Engineer: A proline sits in a helix at this site on an ArsR/SmtB family transcription factor from the Terrabacteria group.

The target is: MDGRQVFDSLAGDARRFHALADPNRLAILCALQQGEKCACELLEDLQISQPTLSHHMKLLVGSGLVAVRKEGRWMHYSIVPEAAQSFRVMMEQYARCACEEDASISCFS

The starting antibody Fv is: VH: DVQLQESGPSLVKPSQTLSLTCSVTGDSLNIYIWSWIRKFPGNRLEYMGYVDSDGNTSYNPSLKSRISITRDTSKNQYYLDLNSVTTEDTATYYCANTIENYWGQGTLVTVSA VL: DIVLTQSPATLSVTPGNSVSLSCRASQSVNQPLHWYQQKSHESPRLLIKYASLLESGIPSRFSGSGSGTDFTLSINSVETEDFGMYFCQQDQRNPFTFGGGTKLEIK

Computed backbone of the complex, before any changes:
Amino acid sequence: MDGRQVFDSLAGDARRFHALADPNRLAILCALQQGEKCACELLEDLQISQPTLSHHMKLLVGSGLVAVRKEGRWMHYSIVPEAAQSFRVMMEQYARCACEEDASISCFS
Amino acid sequence: DVQLQESGPSLVKPSQTLSLTCSVTGDSLNIYIWSWIRKFPGNRLEYMGYVDSDGNTSYNPSLKSRISITRDTSKNQYYLDLNSVTTEDTATYYCANTIENYWGQGTLVTVSA
Amino acid sequence: DIVLTQSPATLSVTPGNSVSLSCRASQSVNQPLHWYQQKSHESPRLLIKYASLLESGIPSRFSGSGSGTDFTLSINSVETEDFGMYFCQQDQRNPFTFGGGTKLEIK
């Protein structure tokens, strides 16, 4: 993978982390742990304006963490389970200690 | 990653329309609300309004009959039109998204005969 | 509309002293009350988001508190670079609004 491809991958992951970097977006994810919810239920839970909610949902949907299902005029949101696992793996990748768990090597040898 | 930059005339005559452009560069997928804010010479800030990516608008009621905010997705630009300006509209105009904390540098527009 | 009333309009302080700036909302604002600093010739600089969360890169001498209708920005040990305008802003309800501002100036 060349230097441009590595940078593009890091930028994509940065956008995924950015989707999580807001208390309202985290609160939305917590609310969706209970199952699929419509925009009206989320507005009631968060006490924010509808345009502010729409902004946050655009970021969460764009990150792949949340899916939207249209039913007539209603928008229904849910957590995408495969994406949630992918985010966990991504976080471990960036937080991993430089040391290996190999019995012969410590992180500070 | 997102940069906003205002452009347009620095001088507008009373009764004319003030027209400004905001150019957006970088990852515009993070921008749903496209706002204009202005700072008056007395250092007061006013949230003028926004247009969203679905075309819905919200305007400050004090400007409702004079303001139009529109957007051209193919150019990654959005616009402010303020009709029938007076000297009281002299201000520094910012394009911004305050939810994600993106701000342009601001452009001073003077309304004078 | 949610009207944000800031007081005092002007606050004179000797560097090294601490100050508190008030923002009162005409209706309850749950979380989305934010604080900005603006110096001459600069764009507004976000200091505190959601009443109490310090923005990345902002010195820890800045802090926010409050809920409902009463909010406070505190600056512990004011430095000369802190002089300028301070605004609260709400995005709880349309239209989004700013407070009238507090000017922090050298005494």

Analyst: That is P51, numbering sequentially along each chain. Binder residues carry VH or VL, and bare ones belong to the target. All structures and outcomes here are computed, not measured.

Engineer: What happens with VH N30→R, VH Y50→R, VH Y102→W and VL N94→W?

Analyst: The modelled interface deteriorates. Originally VH N30 rests against H18 and VH Y50 against P51. Arginine may suit those surfaces poorly, but the variant has no reliable pose.

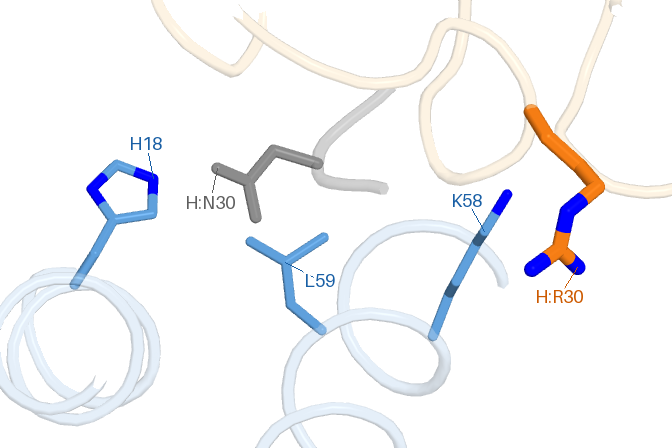
VH N30→R overlaid on the earlier pose, old side chain gray, new orange, and target H18, K58 and L59 blue. Throughout, dashed lines are the polar contacts of just the one model drawn; only those that persist from model to model count as bonds in the text.

Engineer: And VH I33→P, VH T98→G, VH I99→L and VL N94→F?

Analyst: It deteriorates again. VH I33 normally covers P51, while VH I99 meets T52 and H55. The new contacts are uncertain, though proline and glycine could reshape both loops.

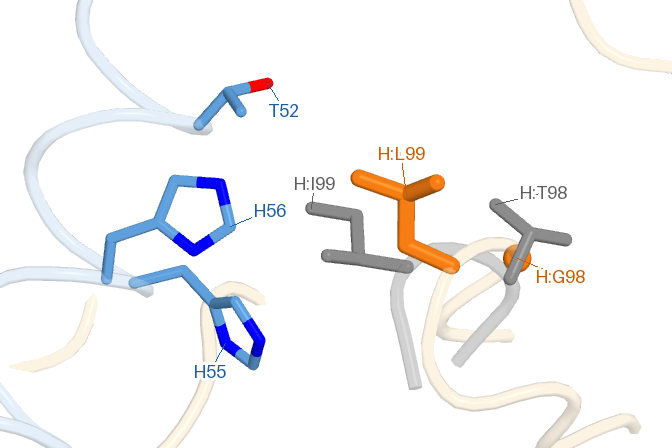
VH I99→L and VH T98→G with T52, H55 and H56.

Engineer: What about VH I33→P, VH S53→E, VL Y50→L and VL F96→I?

Analyst: Another deterioration, with no dependable placement. The mutations may disturb VH S53's hydrogen bond to K58 and the packing of VH I33 and VL F96 around P51.

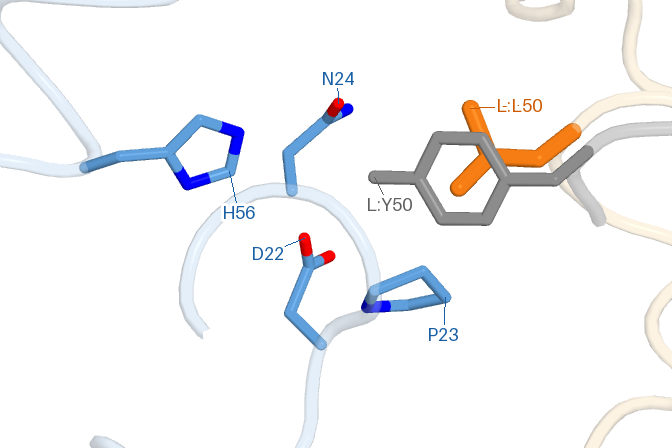
VL Y50→L on the earlier pose, with D22, P23 and N24.

Engineer: How do VH L29→F, VH N97→K and VL D91→F fare?

Analyst: The predicted interface deteriorates. None of the original residues does more than graze the target, and the new arrangement is unresolved, so contacts don't explain it.

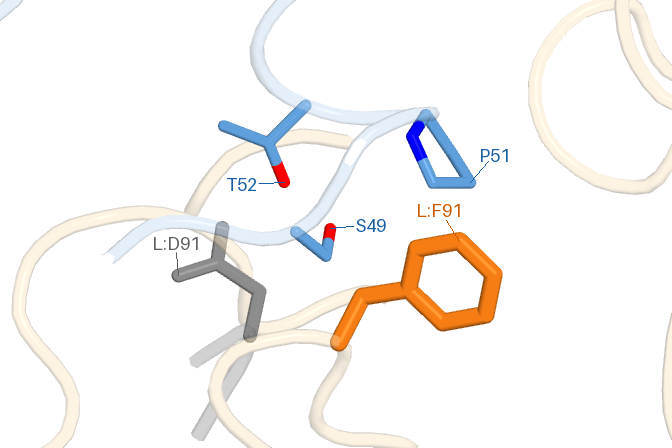
VL D91→F with S49, P51 and T52.

Engineer: And VH I99→F with VL Q92→A?

Analyst: With that pair, the interface deteriorates. VH I99 lies against T52 and H55, and VL Q92 brushes the Q47–S49 loop. Where their replacements sit is unclear.

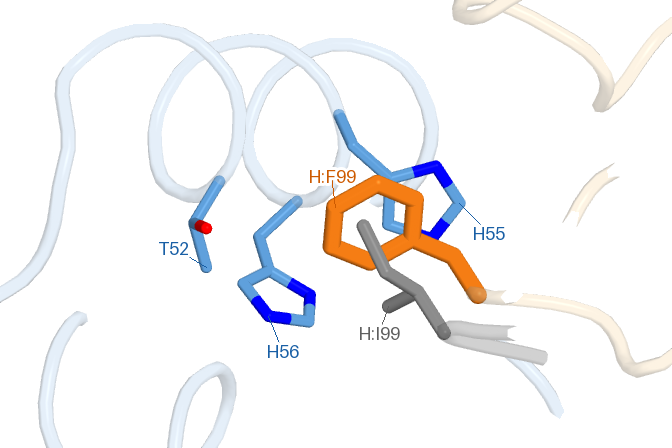
VH I99→F with T52, H55 and H56.

Engineer: What about VL Q92→A with VL N94→Y?

Analyst: The interface holds about level, so the start remains the best design so far. In CDR-L3, VL A92 forms a backbone hydrogen bond with S49, while VL Y94 only skims S49 and P51. Meanwhile VH I99 leaves T52, perhaps offsetting the bond.

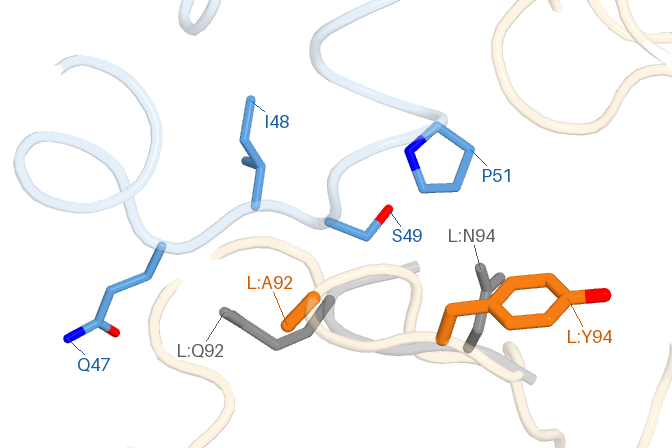
VL Q92→A and VL N94→Y with Q47, S49 and P51.

Engineer: And VH Y32→A, VH Y50→W, VH Y102→R and VL Y50→F?

Analyst: This round brings a deterioration. VH Y32 spreads its ring across S54, H55 and K58, which alanine probably cannot match, though no trustworthy pose shows it.

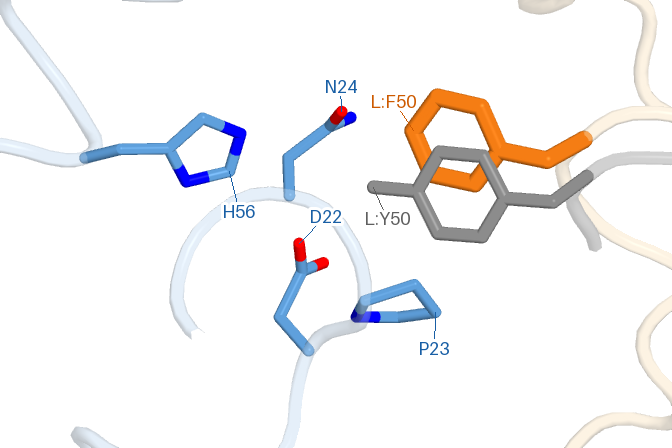
VL Y50→F on the earlier pose, with D22, P23 and N24.

Engineer: What comes of VH I99→F, VL P32→Q, VL R93→G and VL N94→Y?

Analyst: The modelled interface improves, and all four carry forward. In CDR-H3, VH F99 keeps the packing against T52 and H55. In CDR-L1, VL Q32 hydrogen-bonds to N24, where proline made no steady contact. VL Y94 settles onto P51, and VL G93 only brushes S49, as arginine did. VL D91 gains a backbone hydrogen bond to T52, although VH Y32 leaves H55 and VH E100 loses its salt bridge to R25. A polar amide at N24 and an aromatic ring against proline plausibly help, but neither is isolated.

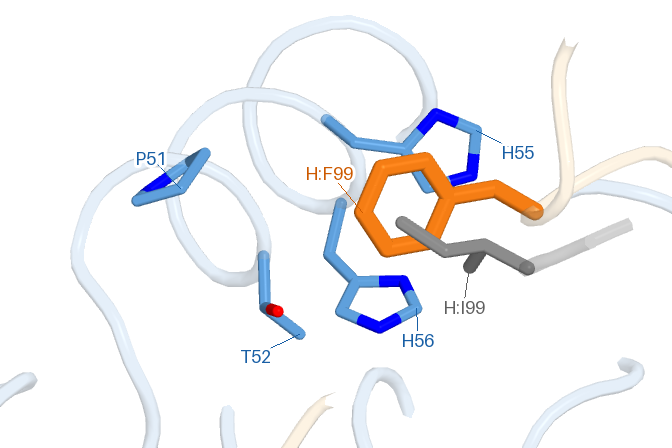
VH I99→F with P51, T52 and H55.

Engineer: From there, what do VH N30→I and VL Y50→P do?

Analyst: The interface deteriorates. Beforehand VH N30 touches L59, while VL Y50, in CDR-L2, hydrogen-bonds to D22 and N24 and lies against D22 and P23. The new pose is uncertain, but proline has neither tyrosine's reach nor its hydroxyl.

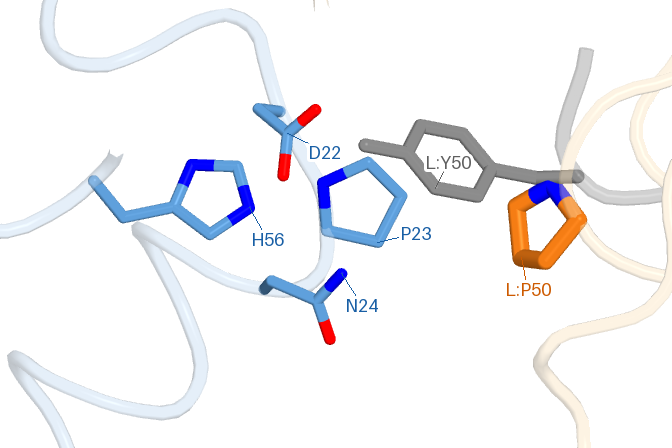
VL Y50→P with D22, P23 and N24.

Engineer: And VH Y32→D, VH E100→Q, VL D91→Q and VL Q92→K?

Analyst: It deteriorates sharply, with no settled pose. At stake are VH Y32's packing against K58 and L59, VH E100's hydrogen bonds to H18 and H55, and CDR-L3's bonds to Q47, S49 and T52. Aspartate seems a poor partner for the nonpolar L59.

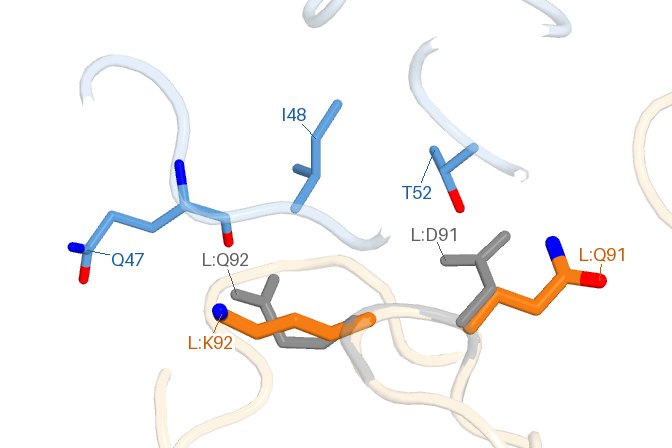
VL Q92→K and VL D91→Q on the earlier pose, with Q47, I48 and T52.

Engineer: How about VH I33→Q, VH T98→I and VL Q92→A?

Analyst: The interface improves, making this the best design so far. Where isoleucine had come to barely reach the target, VH Q33 hydrogen-bonds to P51's backbone and leans on H55, suggesting an amide suits this spot. VH I98 makes no steady contact, like the threonine before it. VL A92 gives up the bond to Q47 but keeps the backbone pairing with S49, which needs no side chain. VH S53 regains its bond to K58, while VH N30 leaves L59, VH Y32 leaves K58, and VH E100 loses its bond to H55.

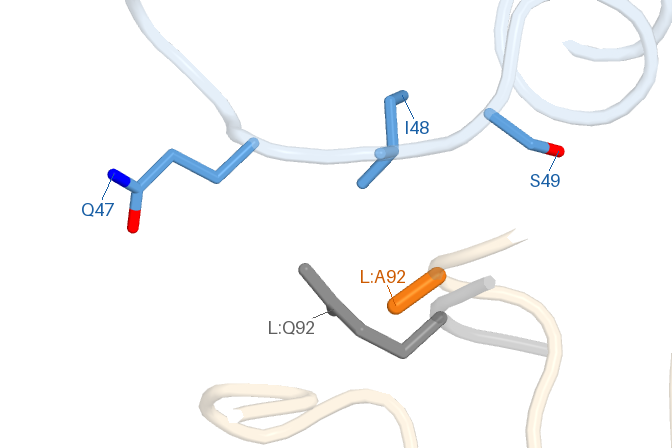
VL Q92→A with Q47, I48 and S49.

Engineer: And VH F99→L with VL Y50→Q?

Analyst: Here the modelled interface deteriorates. VH L99 keeps H55 but loses T52, and VL Q50 retains only the hydrogen bond to D22. CDR-H1 gains packing at R15, K58 and L59 while losing H55, which apparently cannot make up for the missing rings.

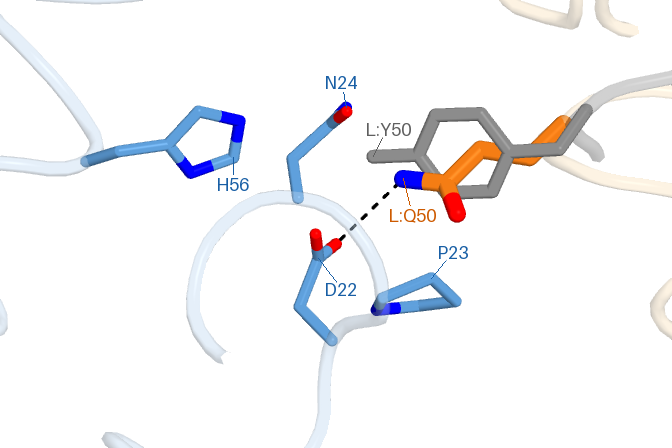
VL Y50→Q with D22, P23 and N24.

Engineer: What about VH Y32→F with VH N56→D?

Analyst: It improves, and both are kept. Lacking the hydroxyl, VH F32 packs against K58 as well as L59. VH D56, in CDR-H2, still has no steady contact, though its charge might complement K58 from a distance. VH L29, VH N30 and VL L53 pick up R15, L59 and P23 respectively, while VH Q33 loses H55 and VH S53 its bond to K58. Either mutation could be responsible.

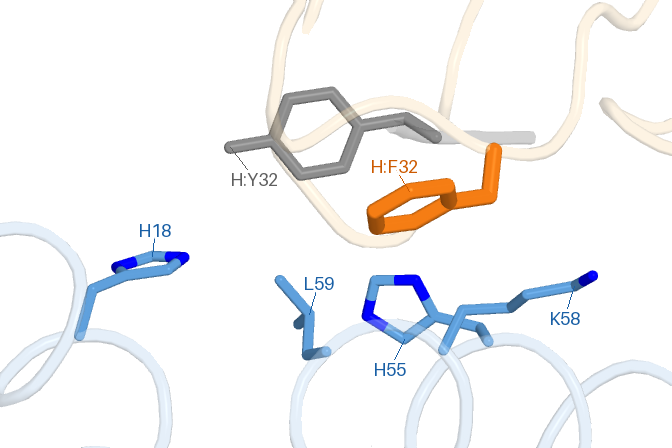
VH Y32→F with H55, K58 and L59.

Engineer: And VH L29→I, VH Y50→W, VL D91→N and VL G93→D?

Analyst: A large deterioration follows. VH I29 loses R15, while the other replacements keep their predecessors' contacts with S49, P51 and T52. Packing also disappears between VH N30 and L59, VH F32 and K58, and VL Y50 and N24. Isoleucine's branching may shift CDR-H1.

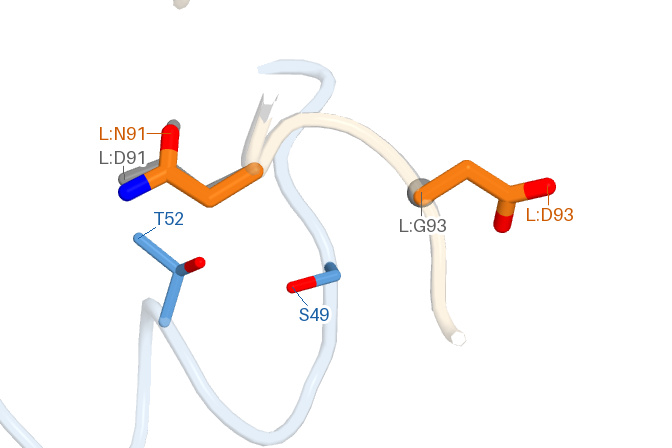
VL D91→N and VL G93→D with S49 and T52.

Engineer: How do VH N30→T, VH F99→H and VL Y50→M fare?

Analyst: The interface deteriorates markedly. The original residues cover L59, T52, H55 and the D22–N24 stretch. The variant cannot be placed reliably, but histidine is more polar than phenylalanine, and methionine lacks tyrosine's hydroxyl.

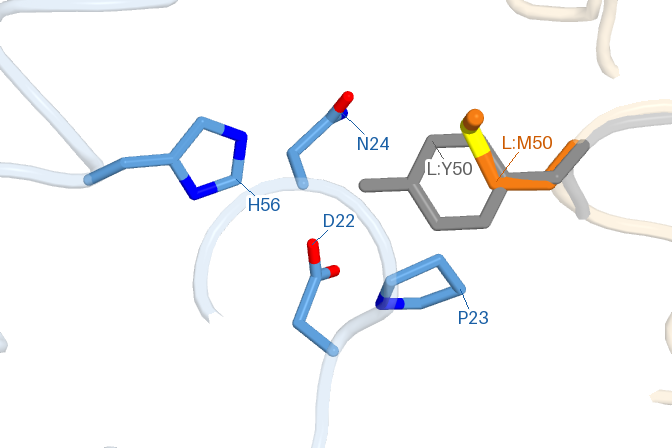
VL Y50→M on the earlier pose, with D22, P23 and N24.

Engineer: And VH E100→D with VL D91→E?

Analyst: It deteriorates despite the conserved charges. The shorter VH D100 loses the bond to H18 and only grazes H55, whereas VL E91 keeps the backbone bonds to S49 and T52. VH L29 also leaves R15. Reach probably matters at VH 100.

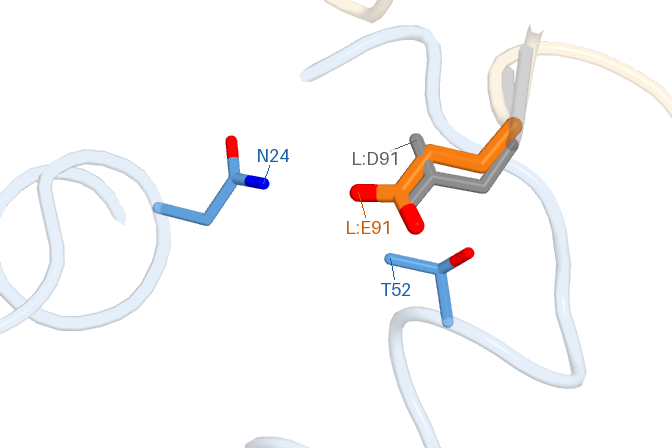
VL D91→E with N24 and T52.

Engineer: What about VH F99→W, VH E100→L and VL F96→Y?

Analyst: The modelled interface deteriorates steeply, leaving the pose in doubt. Leucine's side chain cannot replace VH E100's hydrogen bond to H18, and the bulkier aromatics might crowd T52, H55 and P51.

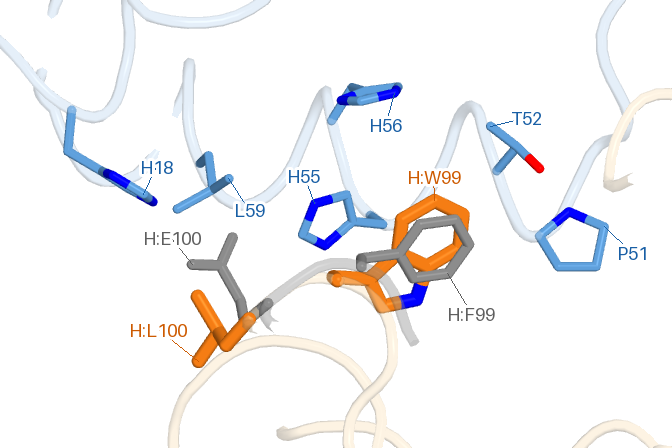
VH F99→W and VH E100→L on the earlier pose, with H18, T52 and H55.

Engineer: Which design is best overall?

Analyst: The one combining VH Y32→F, VH I33→Q, VH N56→D, VH T98→I, VH I99→F, VL P32→Q, VL Q92→A, VL R93→G and VL N94→Y. Its interface is confidently predicted and greatly improved over the start.

Its sequence is: VH: DVQLQESGPSLVKPSQTLSLTCSVTGDSLNIFQWSWIRKFPGNRLEYMGYVDSDGDTSYNPSLKSRISITRDTSKNQYYLDLNSVTTEDTATYYCANIFENYWGQGTLVTVSA VL: DIVLTQSPATLSVTPGNSVSLSCRASQSVNQQLHWYQQKSHESPRLLIKYASLLESGIPSRFSGSGSGTDFTLSINSVETEDFGMYFCQQDAGYPFTFGGGTKLEIK

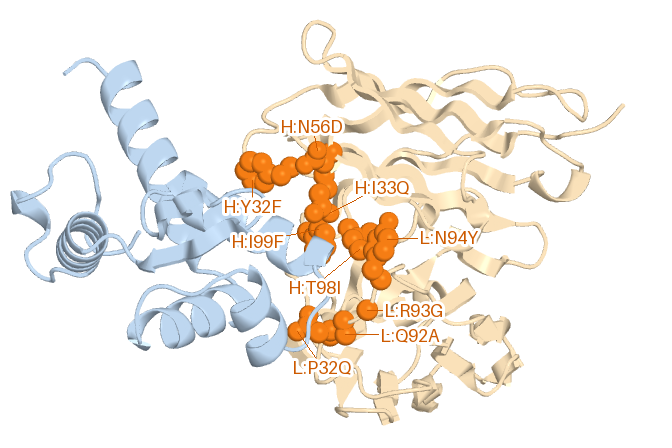
The final complex, target pale blue and binder pale orange, with changed side chains as orange spheres.

Engineer: So what does this target want from a binder?

Analyst: The predictions favor aromatic rings along the helix bearing P51: VH Y50, VL Y94 and VL F96 around the proline, VH F99 against T52 and H55, and VH F32 against K58 and L59. VL Y50 supplies both a ring and a hydroxyl at D22–N24.

Around these, they favor polar groups with enough reach: VH Q33 to P51's backbone, VL Q32 to N24, VH E100 to H18, and VH D54 in a salt bridge with K58. VL D91 and VL A92 hold the S49–T52 stretch through backbone hydrogen bonds.

They disfavor replacing VL Y50, VL D91 or VH E100, removing the ring at VH 32, or putting leucine, histidine or tryptophan at VH 99. Each of those mutations comes alongside others, so its individual cost remains an inference.